# Fitting a minibinder to a helix-turn-helix protein

An isoleucine on one of the target's helices lies right where the binder's first and third helices come together. The target is a helix-turn-helix domain-containing protein from Eubacteriales, possibly just one domain of it, and the binder is a 77-residue minibinder. All the structures and binding outcomes here come from computation, not experiment.

Target sequence: MSINERFFKTLEEKGIKASEIAKALNVNNSIISAWKTRGTNPPIEYTVQICKLLGISIEYYITGKDSNELSDEEQELLNFYRQLPEKEQLRELGRLEARAEMFKGKLSESKIG

Starting binder: SNSSDEESFEALLILIIEIFASLFKSGASEEEMEEVFRQMQRFLRRLGNLSASQREIFEALFELIEESIDERFAGNQ

In silico complex, binder last:
Amino acid sequence: MSINERFFKTLEEKGIKASEIAKALNVNNSIISAWKTRGTNPPIEYTVQICKLLGISIEYYITGKDSNELSDEEQELLNFYRQLPEKEQLRELGRLEARAEMFKGKLSESKIG
Amino acid sequence: SNSSDEESFEALLILIIEIFASLFKSGASEEEMEEVFRQMQRFLRRLGNLSASQREIFEALFELIEESIDERFAGNQ
Repeated sequence: MSINERFFKTLEEKGIKASEIAKALNVNNSIISAWKTRGTNPPIEYTVQICKLLGISIEYYITGKDSNELSDEEQELLNFYRQLPEKEQLRELGRLEARAEMFKGKLSESKIG
Repeated sequence: SNSSDEESFEALLILIIEIFASLFKSGASEEEMEEVFRQMQRFLRRLGNLSASQREIFEALFELIEESIDERFAGNQ
């Protein structure tokens, strides 16, 4: 997925109008429309503002990847966790935290996240 | 926690982006932008604390910068 495709998909998913982007960037709506029609990426000078407006990291915007990308097993764990009621989620986090503290000196803190 | 390191890396990304945004706004020539681009790449290669993923992020950022320069100067030499 290109930066262009991710930009417009995120606008749609979050319900952000192209006119809101144009106003915030101080450009004509036609500029935003041209990016979509031509399939060109928004120029580098708009990157910081776009990421703030979309509520995404610069890393995700430019690469489509989160630095905390999960392994298959980690994703499955998260999927099971999300199926639990909220009180049970907190209980499982506490159990996992206690377990992790027992091994802290032998394994680094997980940066997977 | 590694949150201060992540904030420092994000700040570096923003700094690089703002440098090029300023060059575009000031009307810098293609040659001037390419020279800054080369100097910046040289500087980043000397940073000894970038992870492999952080280096990949910079490569993608530099591709976007090159693309933006090409778009700006399309039809020029």

That isoleucine is target I44, part of a nonpolar patch with target V48 and I58. Every substitution below is in the binder, and each variant is built on and compared with the current lead, the best design so far.

## A21R

A21, on helix 1, rests against target E45. The A21R change is predicted to hurt binding. Arginine could in principle pair with that glutamate, but no reliable bound pose emerges, perhaps because the long side chain lacks room.

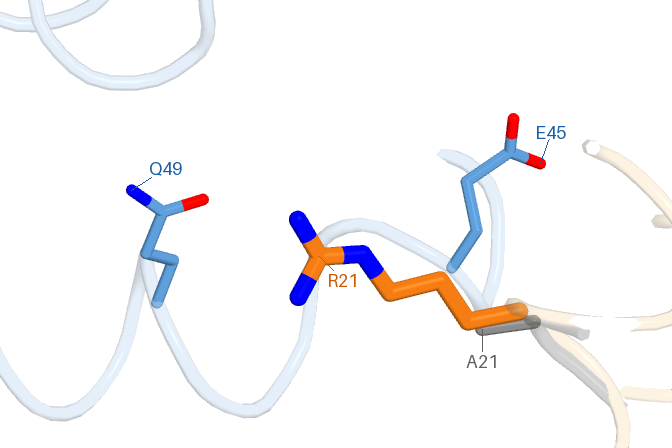
A21R near target E45 and Q49, with the old side chain in gray, the new one in orange and target residues in blue. These views use one predicted model apiece and draw its polar contacts as dashes; some don't hold up in repeat predictions, and the text doesn't count them.

## I14Y

I14, also on helix 1, packs against target I58. The I14Y form is predicted to perform far worse than the current lead. Its placement is uncertain, and a ring with a polar tip may be a poor match for this aliphatic surface.

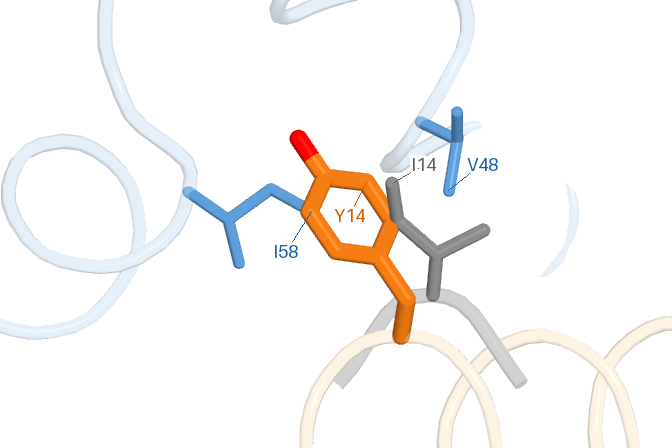
I14Y with target V48 and I58.

## E10N

E10, on helix 1, only grazes target I58. What E10N does, basically, is leave predicted binding as it was. N10 makes no lasting contact, while binder L64 picks up one with target N41. The glutamate seems to contribute little, and the starting design stays in front.

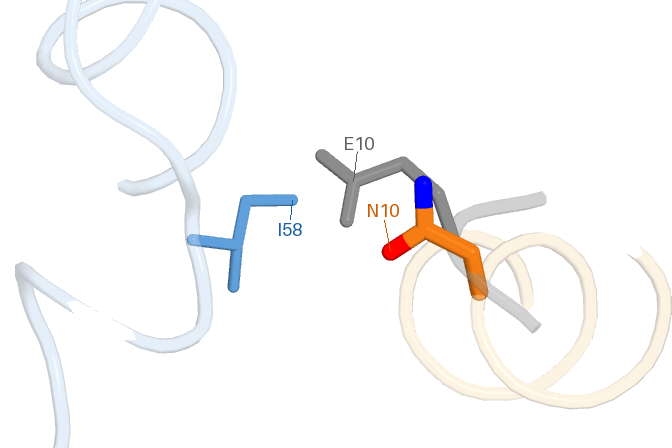
E10N beside target I58.

## L13V+A60K+L61T+L64W

L13 on helix 1 meets target I58. On helix 3, A60 brushes target I62 and T63, L61 brushes target I44 and I62, and L64 packs against target I3 and I44. When it comes to this set, predicted binding gets much worse, with no dependable pose. Crowding from tryptophan or added polarity could be responsible, but the effects cannot be separated.

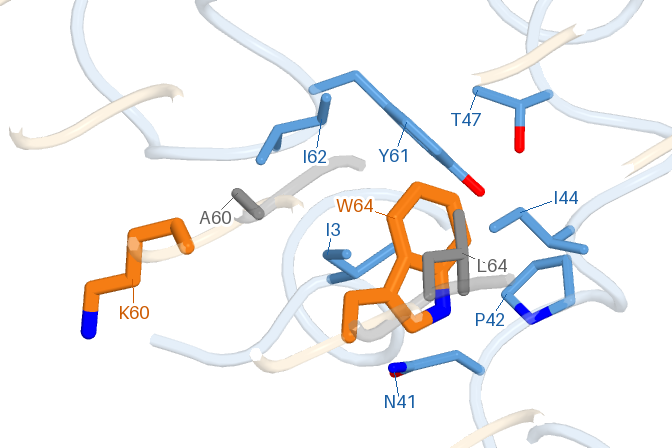
L64W and A60K amid target residues including I3, I44 and I62.

## E10Q+I17V+A21F+E67R

I17 sits mid-patch, touching target I44, T47, V48 and I58. E10 grazes target I58, A21 meets target E45, and E67 on helix 3 hydrogen-bonds to target N41. Versus the current lead, this variant is predicted to bind far worse. It finds no convincing pose. Lost packing at 17, bulk at 21 and reversed charge at 67 are all plausible causes.

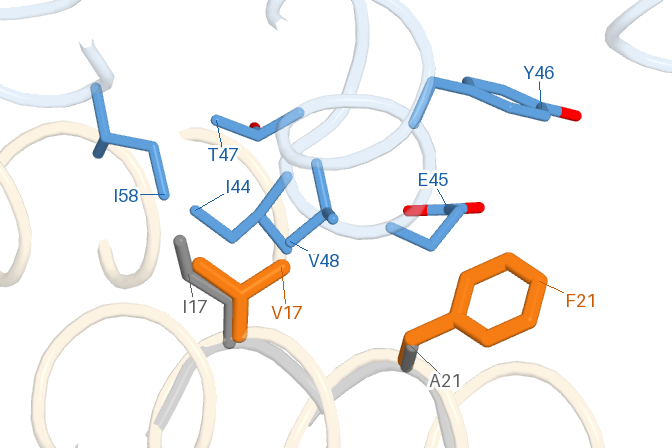
I17V and A21F, overlaid on the earlier design's pose, near target I44, E45, V48 and I58.

## I17Y+A21E+I57L+E67Y

I17, A21 and E67 start from those same contacts, and I57 on helix 3 leans on target E59. The combined change sharply hurts predicted binding and leaves the pose unresolved. Tyrosine may overfill the patch, and E21 would face a like charge in target E45, though neither is tested alone.

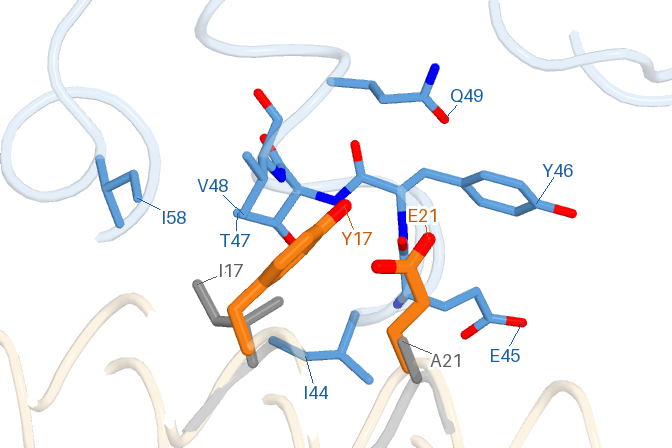
I17Y and A21E, overlaid on the earlier design's pose, near target I44, E45, V48 and I58.

## F43Y

F43, on helix 2, has no regular contact with the target. The F43Y form is predicted to perform better and becomes the current lead. Y43 stays off the interface too, so contacts do not explain the gain. The added hydroxyl might help the binder's own fold.

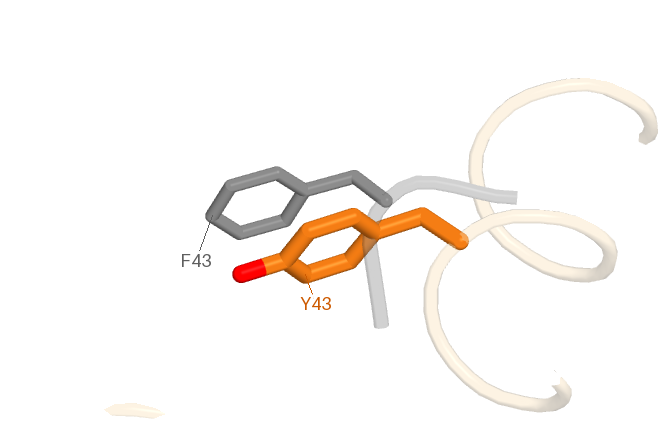
F43Y, with no target residue close enough to draw.

## E18L

E18, on helix 1, lightly touches target V48. What E18L does is greatly reduce predicted binding. The leucine makes no stable contact, and binder E10, which packs on target I58 in the current lead, loses that hold. Such small shifts hardly account for the drop.

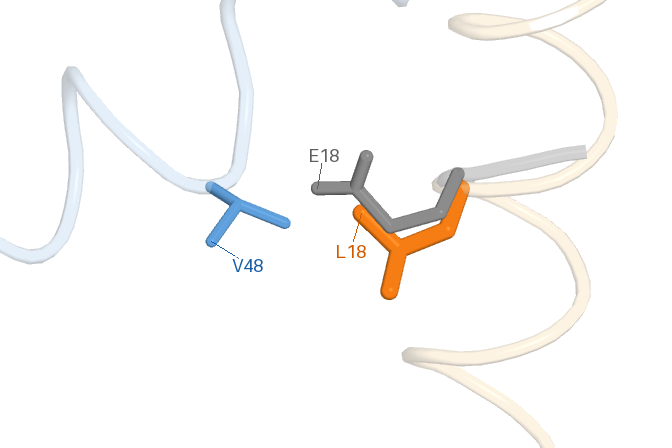
E18L beside target V48.

## E67Q

E67 hydrogen-bonds to N41 in a target loop. Now, with E67Q, predicted binding gets worse. Yet glutamine keeps the bond, adds one to the backbone of target N41 and packs against that residue. The negative charge may matter more than the extra contact.

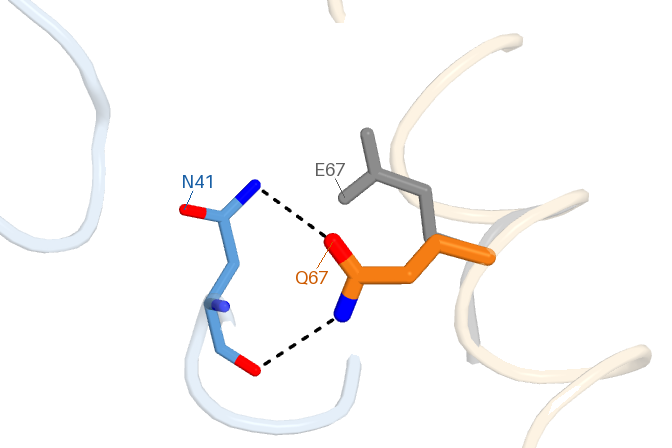
E67Q beside target N41.

## L61W

L61, on helix 3, packs against target I62. Versus the current lead, L61W is expected to bind far worse. No trustworthy pose remains, which suggests that a space suited to leucine cannot take tryptophan's double ring.

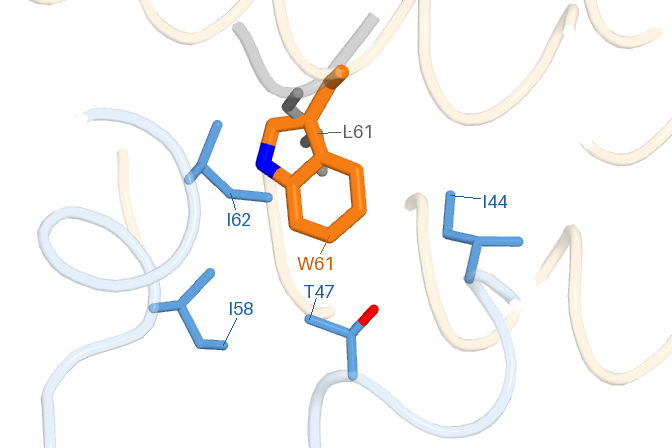
L61W with target I44, T47, I58 and I62.

## E10K+I57K+A60W+S68W

E10 touches target I58, I57 meets target E59, and A60 skims target I62 and T63. S68, on helix 3, nestles against target P43 and I44 and hydrogen-bonds to the latter's backbone. This change badly hurts predicted binding, and the pose becomes uncertain. Tryptophan at 68 would give up serine's hydroxyl and need much more space, but any of the substitutions could contribute.

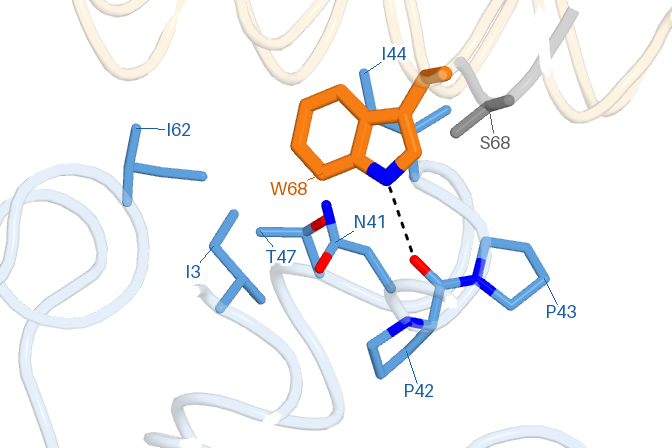
S68W among target residues including N41, P43 and I44.

## A21L

A21 offers only a methyl group to target E45. The A21L form is predicted to perform far worse than the current lead. Leucine still packs against the glutamate, but gains no new partner. Together with A21R, this suggests that the helix sits too close for a large side chain.

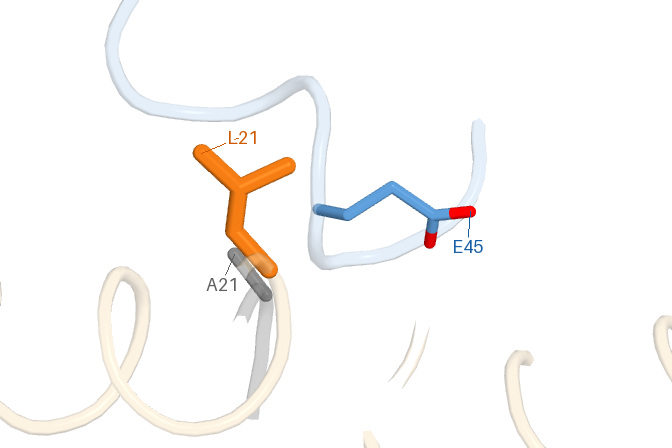
A21L against target E45.

## I14H

In the current lead, I14 touches both target V48 and I58. What I14H does is reduce predicted binding. Histidine keeps both partners, so the likely problem is the quality of the fit. Like tyrosine, it puts a flat, partly polar ring against branched hydrocarbon.

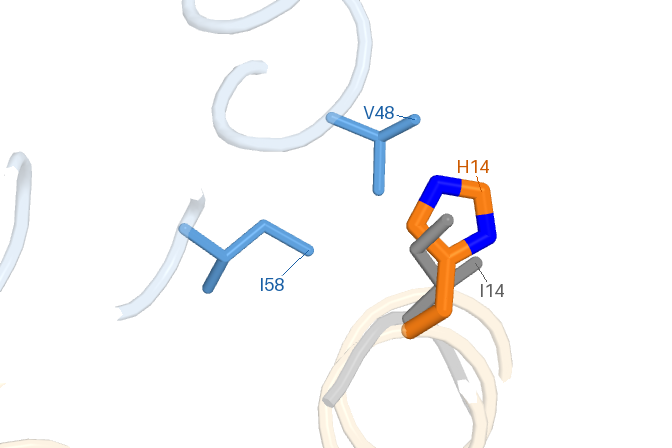
I14H against target V48 and I58.

## L13H+F24Y+L64I+R72Y

L13 packs on target I58, F24 on helix 1 covers target I44 and E45, and L64 meets target I3 and I44. R72, on helix 3, just reaches target E45. When it comes to this combination, predicted binding gets much worse, without a settled pose. Polar groups at 13 and 24 or altered branching at 64 might disturb the packing, but none can be singled out.

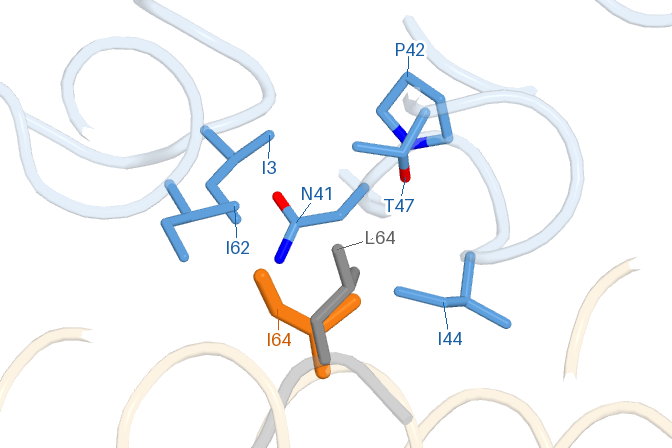
L64I, overlaid on the earlier design's pose, near target I3, I44 and I62.

## S53R

S53, on helix 3, makes no sustained contact with the target. Versus the current lead, S53R is predicted to bind better, and it is carried forward alongside F43Y. Arginine reaches target E59, packing against it and forming a salt bridge. That charge pair probably explains the gain, which comes even as binder E10 lets go of target I58.

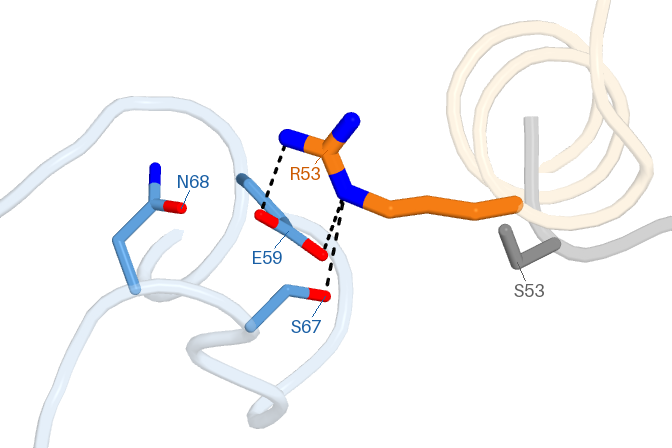
S53R with target E59, S67 and N68.

## L13A+E56S+E67Y+E71D

L13 packs on target I58. On helix 3, E67 hydrogen-bonds to target N41, while E56 and E71 form salt bridges with target K65 and R38, respectively. The combined change is predicted to hurt binding greatly.

Both salt bridges vanish. A13 only grazes target I58 and S56 target T63, while Y67 packs on target N41 and bonds to its backbone. Binder E10 gains packing and a backbone hydrogen bond at target I58, but binder I17 and I65 lose target I44, and binder L61 loses target I62. The substitutions together appear to loosen the nonpolar center.

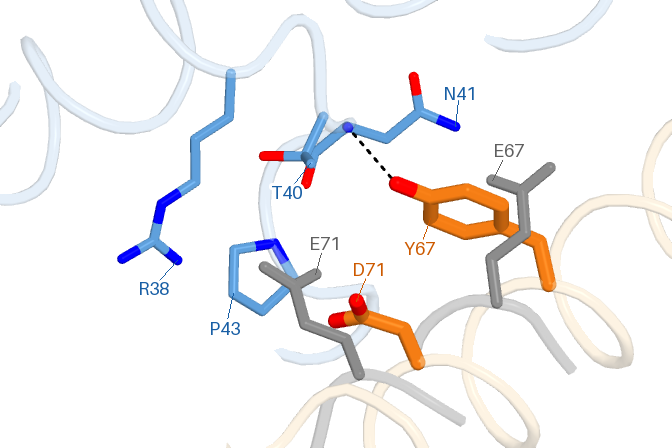
E67Y and E71D near target R38, T40, N41 and P43.

## D5R+L15R+F24M+G48P

Of these residues, only F24 holds a steady contact, against target I44 and E45. D5 and L15 are on helix 1, and G48 is in a loop. This form is predicted to perform better and takes over as the current lead.

M24 keeps the same partners, and R5, R15 and P48 stay clear of the target. Binder R53 now also packs on target K65 and bonds to its backbone, binder E10 regains target I58, and binder E71 loses its salt bridge to target R38. Flexible methionine may fit more easily, or proline may stiffen the loop, but the credit belongs to the group.

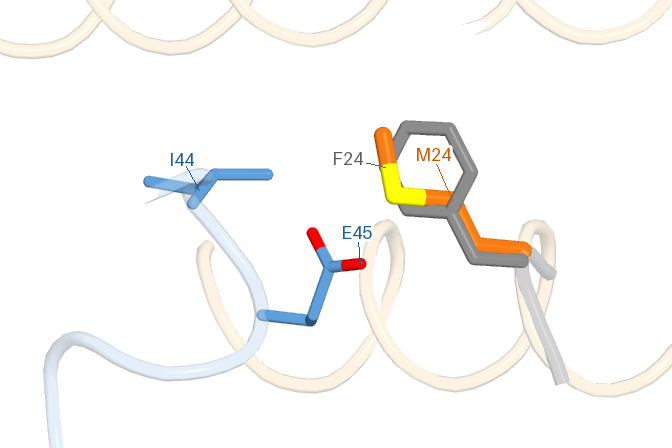
F24M against target I44 and E45.

## E18L on the updated lead

E18 now has no persistent target contact. What E18L does here is leave predicted binding about where it was, so it is not kept. Leucine merely brushes target V48. The contacts do not explain why the same substitution cost so much earlier, though the surrounding sequence may matter.

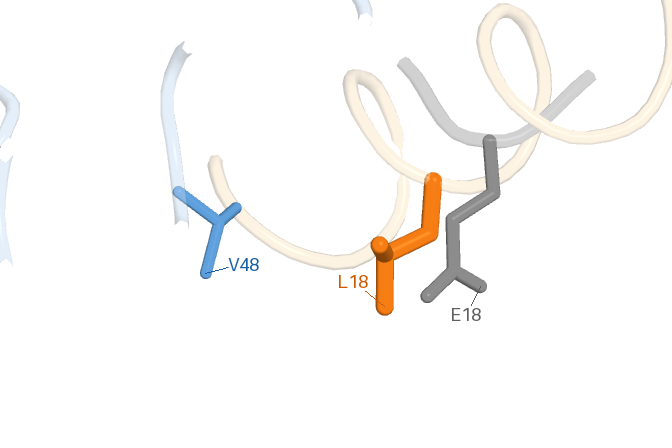
E18L near target V48.

## What this target wants

The best design carries D5R+L15R+F24M+F43Y+G48P+S53R. It is predicted to bind far better than the start, with a confidently modelled interface.

Final binder: SNSSREESFEALLIRIIEIFASLMKSGASEEEMEEVFRQMQRYLRRLPNLSARQREIFEALFELIEESIDERFAGNQ

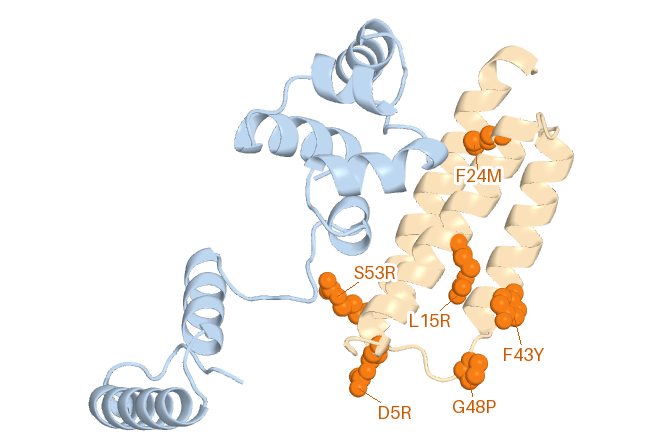
The final complex, with the target in pale blue, the binder in pale orange and side chains that differ from the start as orange spheres.

The predictions favor a center of medium-sized aliphatic side chains. Binder L13, I14 and I17 cover target I58, with I14 and I17 also meeting target V48. Binder I17, M24, L64 and I65 surround target I44, and binder L61 meets target I62. Small residues appear to suit the close approaches: A21 against target E45, and S68 at the backbone of target I44. The support for I14, A21 and L61 comes from single substitutions, while the others were changed only in groups or not at all.

At the rim, the predictions favor arginine at binder position 53 for target E59 and glutamate at 67 for target N41. The best design also keeps binder E56 paired with target K65 and binder I57 against target E59. They disfavor rings at 14, large side chains at 21 and tryptophan at 61, and they show no benefit from leucine at 18.